Editing a minibinder against an HxlR family regulator

The binder covers a patch of helix, strand and loop on an HxlR family transcriptional regulator from Actinomycetes, where aromatic rings and a proline lie among several arginines. The binder has 63 residues and meets this surface mainly with its first helix. All structures here are predicted, and the binding verdicts are computed from them rather than measured.

Target: MPSPDTAADTDTATGATCSIERALTVLGERWTCLILRETHAGRTRFAEIRQSLGIAPNLLTTRLTTLVDSGVLEKRSYREPGERTRFSYHLTDSGRQALIVLGALQQWGDQHVPRPEGPSAERRTRSTGELLDVSFTTPGGTAVPMSDVTFVPTGR

Starting binder: NLFDRLNYDDQVEFIELYRSLAYDIEQYEKAVAAGSPAAASHAADIAKVTQEIKDFKLEHWGI

The two are predicted to dock like this:
Amino acid sequence: MPSPDTAADTDTATGATCSIERALTVLGERWTCLILRETHAGRTRFAEIRQSLGIAPNLLTTRLTTLVDSGVLEKRSYREPGERTRFSYHLTDSGRQALIVLGALQQWGDQHVPRPEGPSAERRTRSTGELLDVSFTTPGGTAVPMSDVTFVPTGR
Amino acid sequence: NLFDRLNYDDQVEFIELYRSLAYDIEQYEKAVAAGSPAAASHAADIAKVTQEIKDFKLEHWGI
């Protein structure tokens, strides 16, 4: 009776082409998504990100290098009068497109690994302040309940 | 090693000092290649950051 799941062996056999695996080469460390959240929230300087997250400085250096090399962040120089040149990190267009991944993580975390105090942040439209959720939609924009979502390998 | 003995704030300072130095050297080399009068300003920046690195090492490691 295992009709729709027989394709799973083919997808497993070609795991190197898996889109999730490829995305995880960039986004797959815990700190990586948190760093993106910080830059989206406006903390773009190395010292700000480090202090906000409590991340070890060498690890932050490694994660930022990966994010810049993959085109998710871009590094910009800045200089206060009389001071040395420093750097800040900013989302590219590619990086902004990764924000839906952060939203899904936050939504799942709020539901399944909740804080006693409740959610620490929300996502809202800039134009109207309307609260946002993450869901699967059809190309026409219709939300689809998870019970109706299926995985279909393409064979490519 | 000596870096790992620093607290996190000092580690950040050290990392950022070397990033500044690398940037200033790059700007100096570009200015020299272009024949730009800005090369002298970049050389001064290099000297200043180099001294800050020396001061950092003396303060935190006695070297």

Each candidate is compared with the parent sequence, the best design so far. Edits always name binder residues.

L17->Y + V49->H: keep or toss, binding-wise? Prediction: toss; binding worsens sharply. In the parent, L17 on helix 1 rests against target R84, which V49 on helix 2 only grazes. The candidate has no reliable pose. Larger rings may crowd this spot, but neither edit can be blamed alone.

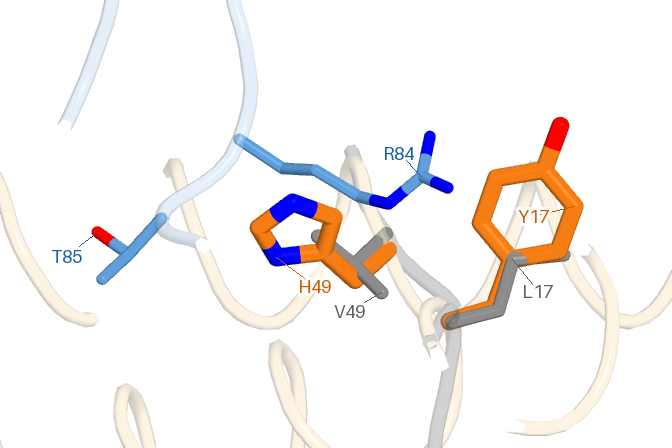
L17->Y + V49->H laid onto the parent's pose near target R84 and T85, with old side chains gray, new ones orange and target residues blue. The close-ups each come from a single predicted structure, whose polar contacts are dashed; the text follows the consensus of the predictions, so the two can differ.

Statement: D24->Y would impair recognition of the target. True? Prediction: not true; recognition would improve. The aspartate on helix 1 hardly reaches target T85. Tyrosine lies against R84 and T85 and hydrogen-bonds to both the side chain and backbone of T85. Its reach and polar tip probably outweigh the loss of binder K48's hydrogen bond to the target G82 backbone. This edit joins the parent sequence.

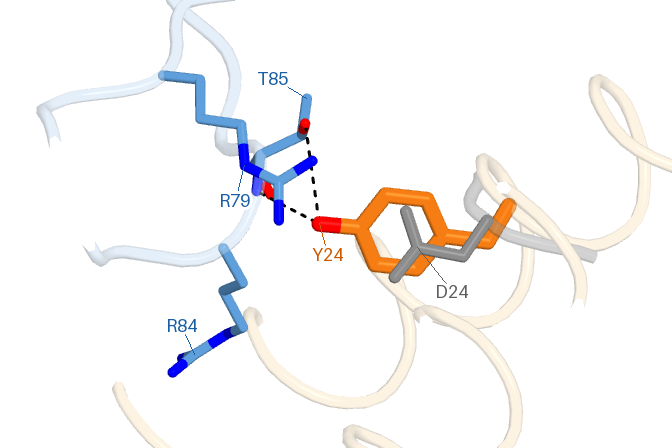
D24->Y beside target R79, R84 and T85.

Were the binder to carry S20->A, how would it fare against the parent sequence? Prediction: likely on par. Serine, on helix 1, packs against target R84 and hydrogen-bonds to it and to the T85 backbone. Alanine only brushes R84, T85 and F87, and binder Y24 slips off R84. The serine's bonds appear dispensable, though with no gain the parent keeps S20.

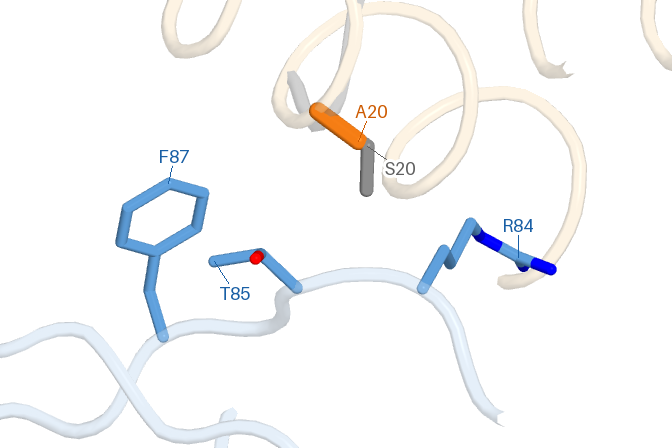
S20->A beside target R84, T85 and F87.

E16->D: keep or toss? Prediction: toss; binding weakens. From helix 1, glutamate lies against target F46 and R86 and forms a salt bridge with R86. Aspartate has the same charge but is one carbon shorter and makes only glancing contact, so reach seems to matter.

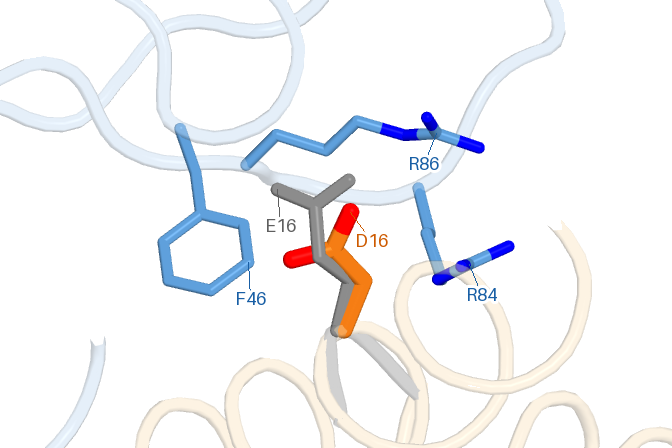
E16->D beside target F46, R84 and R86.

Statement: D45->F would impair recognition. True? Prediction: true, and severely. D45 on helix 2 forms a salt bridge with target R79. Phenylalanine cannot pair with that charge, a plausible cause, though no trustworthy pose emerges to show what happens.

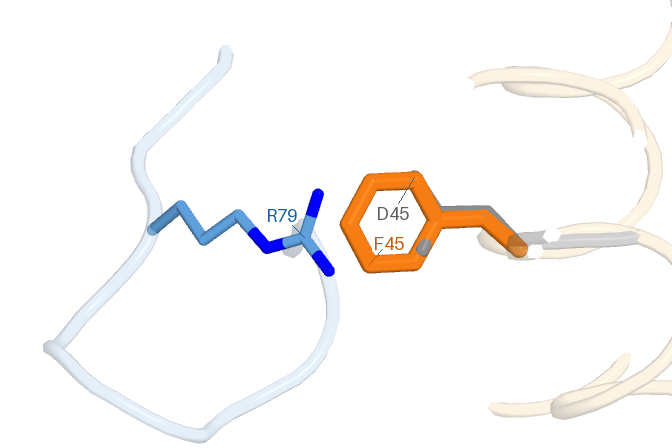
D45->F laid onto the parent's pose near target R79.

How would a binder carrying E13->T fare? Prediction: likely worse than the parent. The helix 1 glutamate forms a salt bridge with target R84. Short, neutral threonine scarcely meets that arginine, and binder S20 loses its hydrogen bond to it too. E13 may help hold R84 in place for its neighbours.

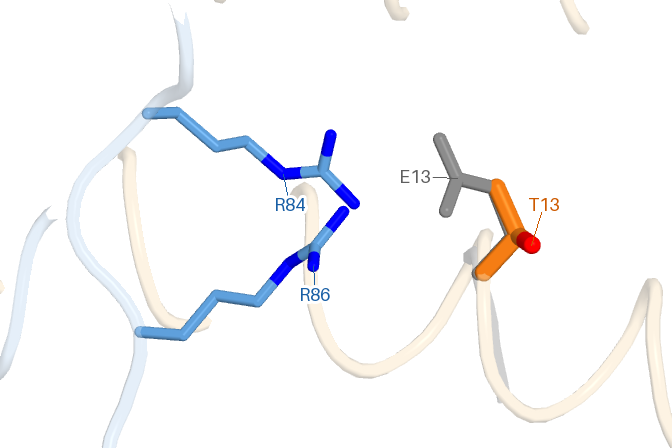
E13->T beside target R84 and R86.

I15->W: keep or toss? Prediction: toss; binding falls steeply. Isoleucine on helix 1 nestles against target F46 and P57. Tryptophan leaves both for N58, while binder E16 loses its F46 packing and R86 salt bridge. The ring is probably too bulky for this hydrophobic site.

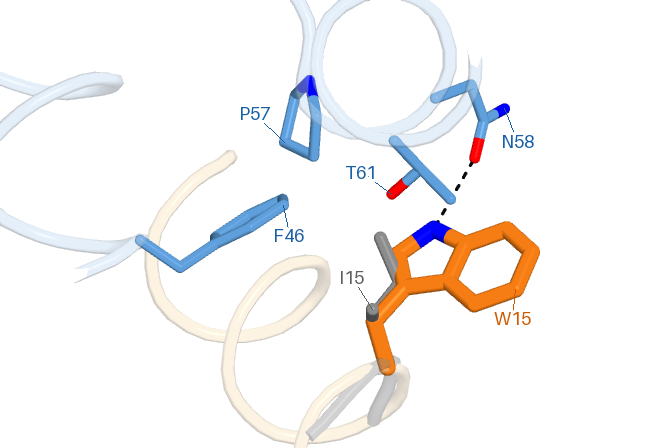
I15->W beside target F46, P57, N58 and T61.

Statement: V12->R + R19->L would impair recognition. True? Prediction: true, by a wide margin. Both sit on helix 1. V12 contacts target F46, A47, R50 and P57; arginine retains only F46 and A47 and brings positive charge near R86. L19 still meets target F87 but lacks R19's hydrogen bond to Y89. Binder E16 also leaves F46. Repulsion at position 12 is a reasonable suspect, but the edits are not separated.

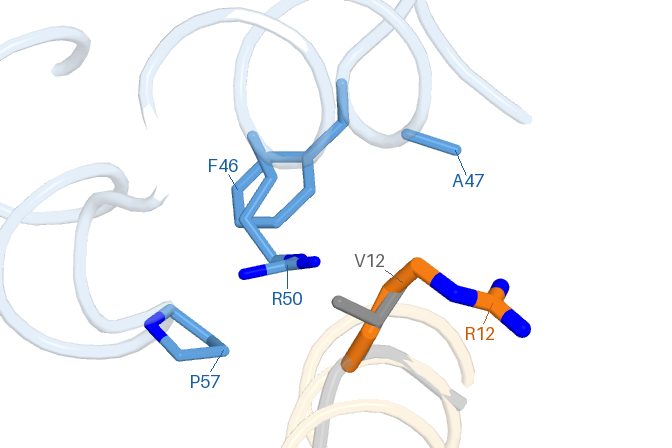
V12->R beside target F46, A47, R50 and P57.

Were the binder to carry Y23->R, how would it fare? Prediction: likely much worse than the parent. The helix 1 tyrosine rests on target T85 and F87. With arginine, the complex cannot be modelled with confidence. Trading a flat ring for a positive charge plausibly suits this arginine-rich surface poorly.

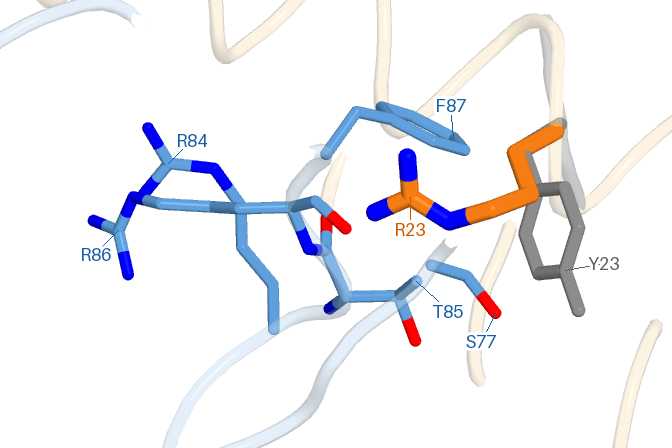
Y23->R laid onto the parent's pose near target S77, T85 and F87.

F3->L + Y24->L: keep or toss? Prediction: toss; binding is far weaker. F3, in the binder's opening loop, leans on target N58, while Y24 engages R84 and T85. The candidate finds no dependable pose. Leucine offers neither a ring nor a hydroxyl, but each edit's share of the loss is unknown.

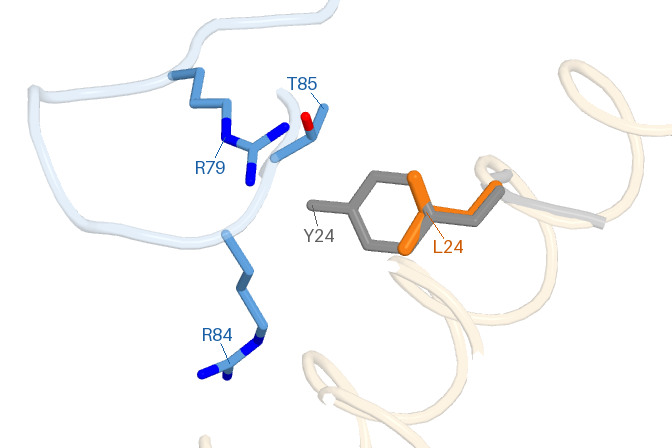
Y24->L laid onto the parent's pose near target R79, R84 and T85.

Statement: L17->M + R19->Q would impair recognition. True? Prediction: not true; recognition would improve. Methionine packs against target R84 as leucine does. Glutamine stays on F87 and removes a positive charge near target K75, although R19's hydrogen bond to Y89 goes, as does binder S20's to R84. Relieved repulsion or methionine's flexibility may help; neither is tested alone. Both edits enter the parent sequence.

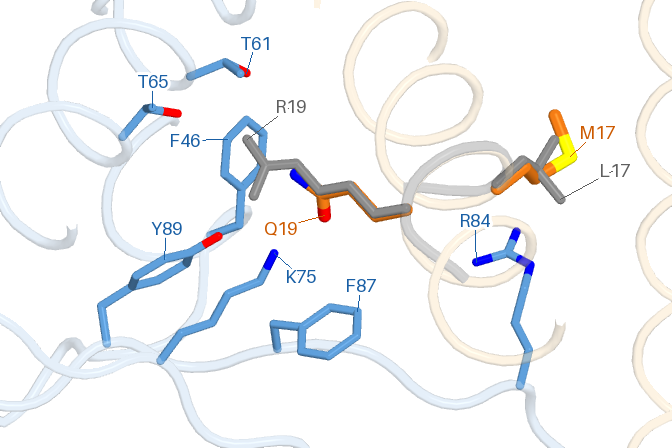
L17->M + R19->Q beside target K75, R84, F87 and Y89.

How would a binder carrying S20->V fare? Prediction: likely far worse than the parent. Valine presses on target T85 and F87, giving up serine's R84 packing and hydrogen bond to the T85 backbone, and binder E16 comes off F46. Since alanine is tolerated in an earlier parent, branched bulk is a likelier problem than the missing hydroxyl.

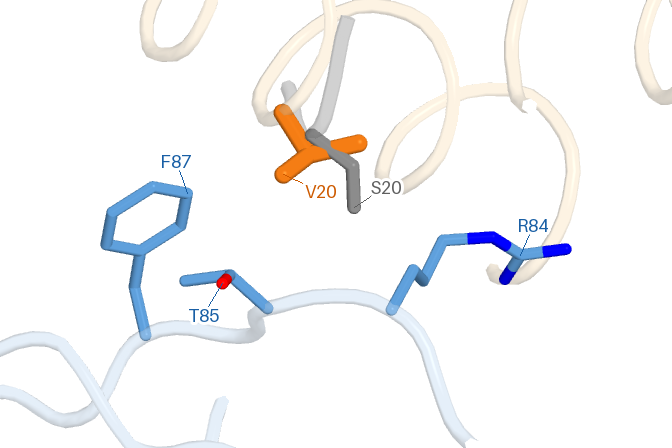
S20->V beside target R84, T85 and F87.

K48->I: keep or toss? Prediction: either; binding is essentially unaffected. This helix 2 lysine now only skims target G82, and isoleucine makes no lasting contact, so little seems at stake. The parent retains K48.

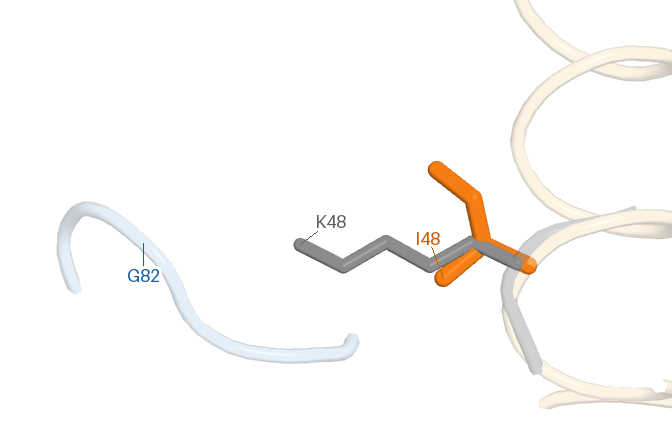
K48->I near target G82.

Statement: F3->L + Y24->F would impair recognition. True? Prediction: true, recognition would be impaired. L3 loses touch with target N58. F24 packs against R79 and T85 but leaves R84 and, lacking a hydroxyl, forms no hydrogen bonds to T85. The earlier F3->L + Y24->L suffers more, which hints that a ring at 24 helps, though its parent differs and F3->L is never tested alone.

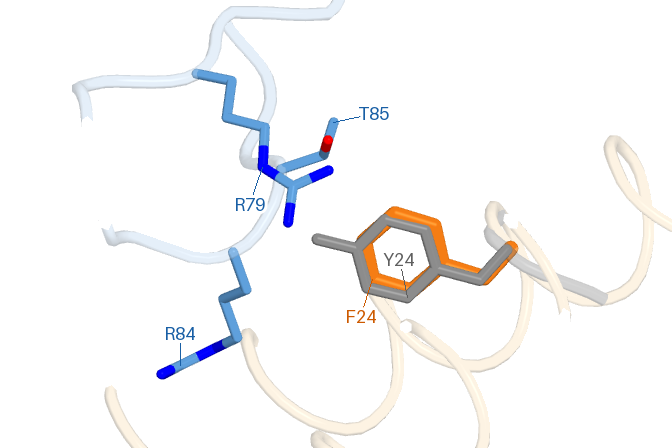
Y24->F beside target R79, R84 and T85.

Were the binder to carry I15->K, how would it fare? Prediction: likely worse than the parent. Lysine keeps target P57, reaches T61 and hydrogen-bonds to N58 and T61. Yet, as with tryptophan, both this position and binder E16 lose F46. New polar bonds apparently do not repay the lost hydrophobic packing.

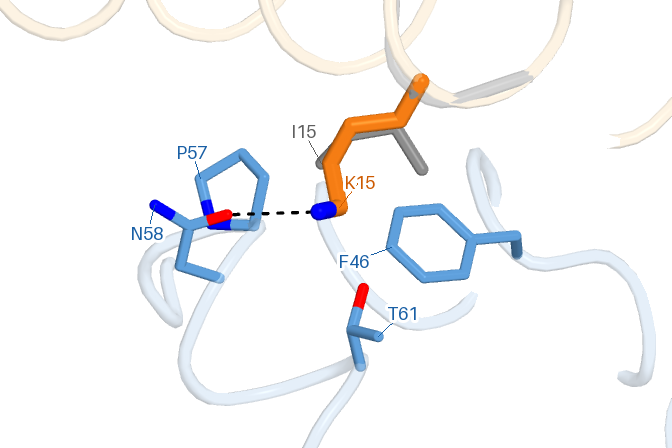
I15->K beside target F46, P57, N58 and T61.

F3->D + E16->M: keep or toss? Prediction: toss; binding declines. D3 has no stable contact in place of the ring on target N58. Methionine preserves packing against F46 and R86 but cannot form the salt bridge. That loss recalls E16->D, although the edit at 3 could also be responsible.

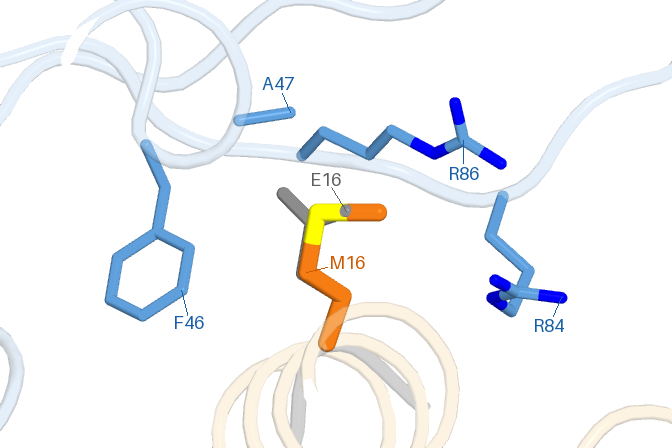
E16->M beside target F46, A47, R84 and R86.

Statement: Y8->D + Q19->D would impair recognition. True? Prediction: not true; recognition stays steady. On helix 1, D8 keeps tyrosine's contacts with target R50 and P57, drops A56 and gains a salt bridge with R50. D19 stays on F87 and pairs with K75. The contacts do not explain why the new bridges bring no gain; lost packing or the cost of shedding water may offset them. The parent is unchanged.

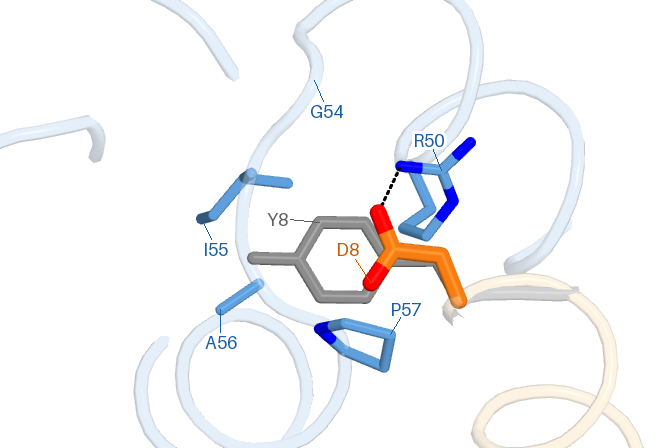
Y8->D beside target R50, A56 and P57.

The best design carries D24->Y + L17->M + R19->Q. It has a confidently modelled interface and is predicted to bind far better than the starting binder.

Final binder: NLFDRLNYDDQVEFIEMYQSLAYYIEQYEKAVAAGSPAAASHAADIAKVTQEIKDFKLEHWGI

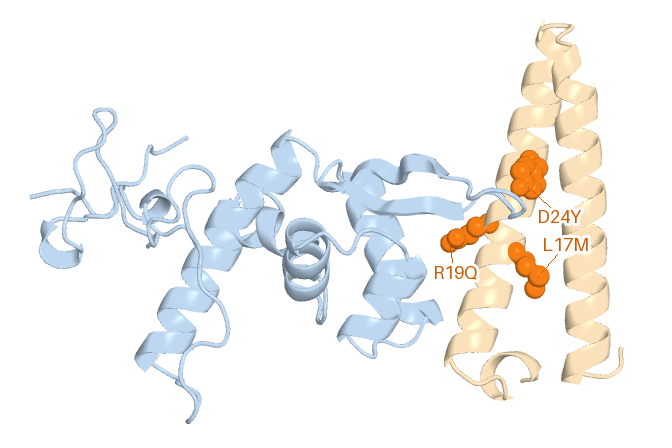
The final complex, with the target pale blue, the binder pale orange and side chains that differ from the start as orange spheres.

For this target, the predictions favor compact hydrophobic side chains at binder positions 12 and 15, against target F46 and P57. They favor glutamates at 13 and 16, long enough to pair with target R84 and R86, and aspartate at 45 facing R79. Tyrosines suit 23 and 24, the first lying on target T85 and F87 and the second hydrogen-bonding to T85, while 20 does best kept small. Methionine at 17 and glutamine at 19 are favored as a pair, and 48 appears to contribute little. Avoid extra bulk at 15 and 20, shortened or uncharged replacements for those acids, and new positive charges at 12, 15 or 23. Added polar contacts are no guarantee of better predicted binding, especially when they cost packing against target F46.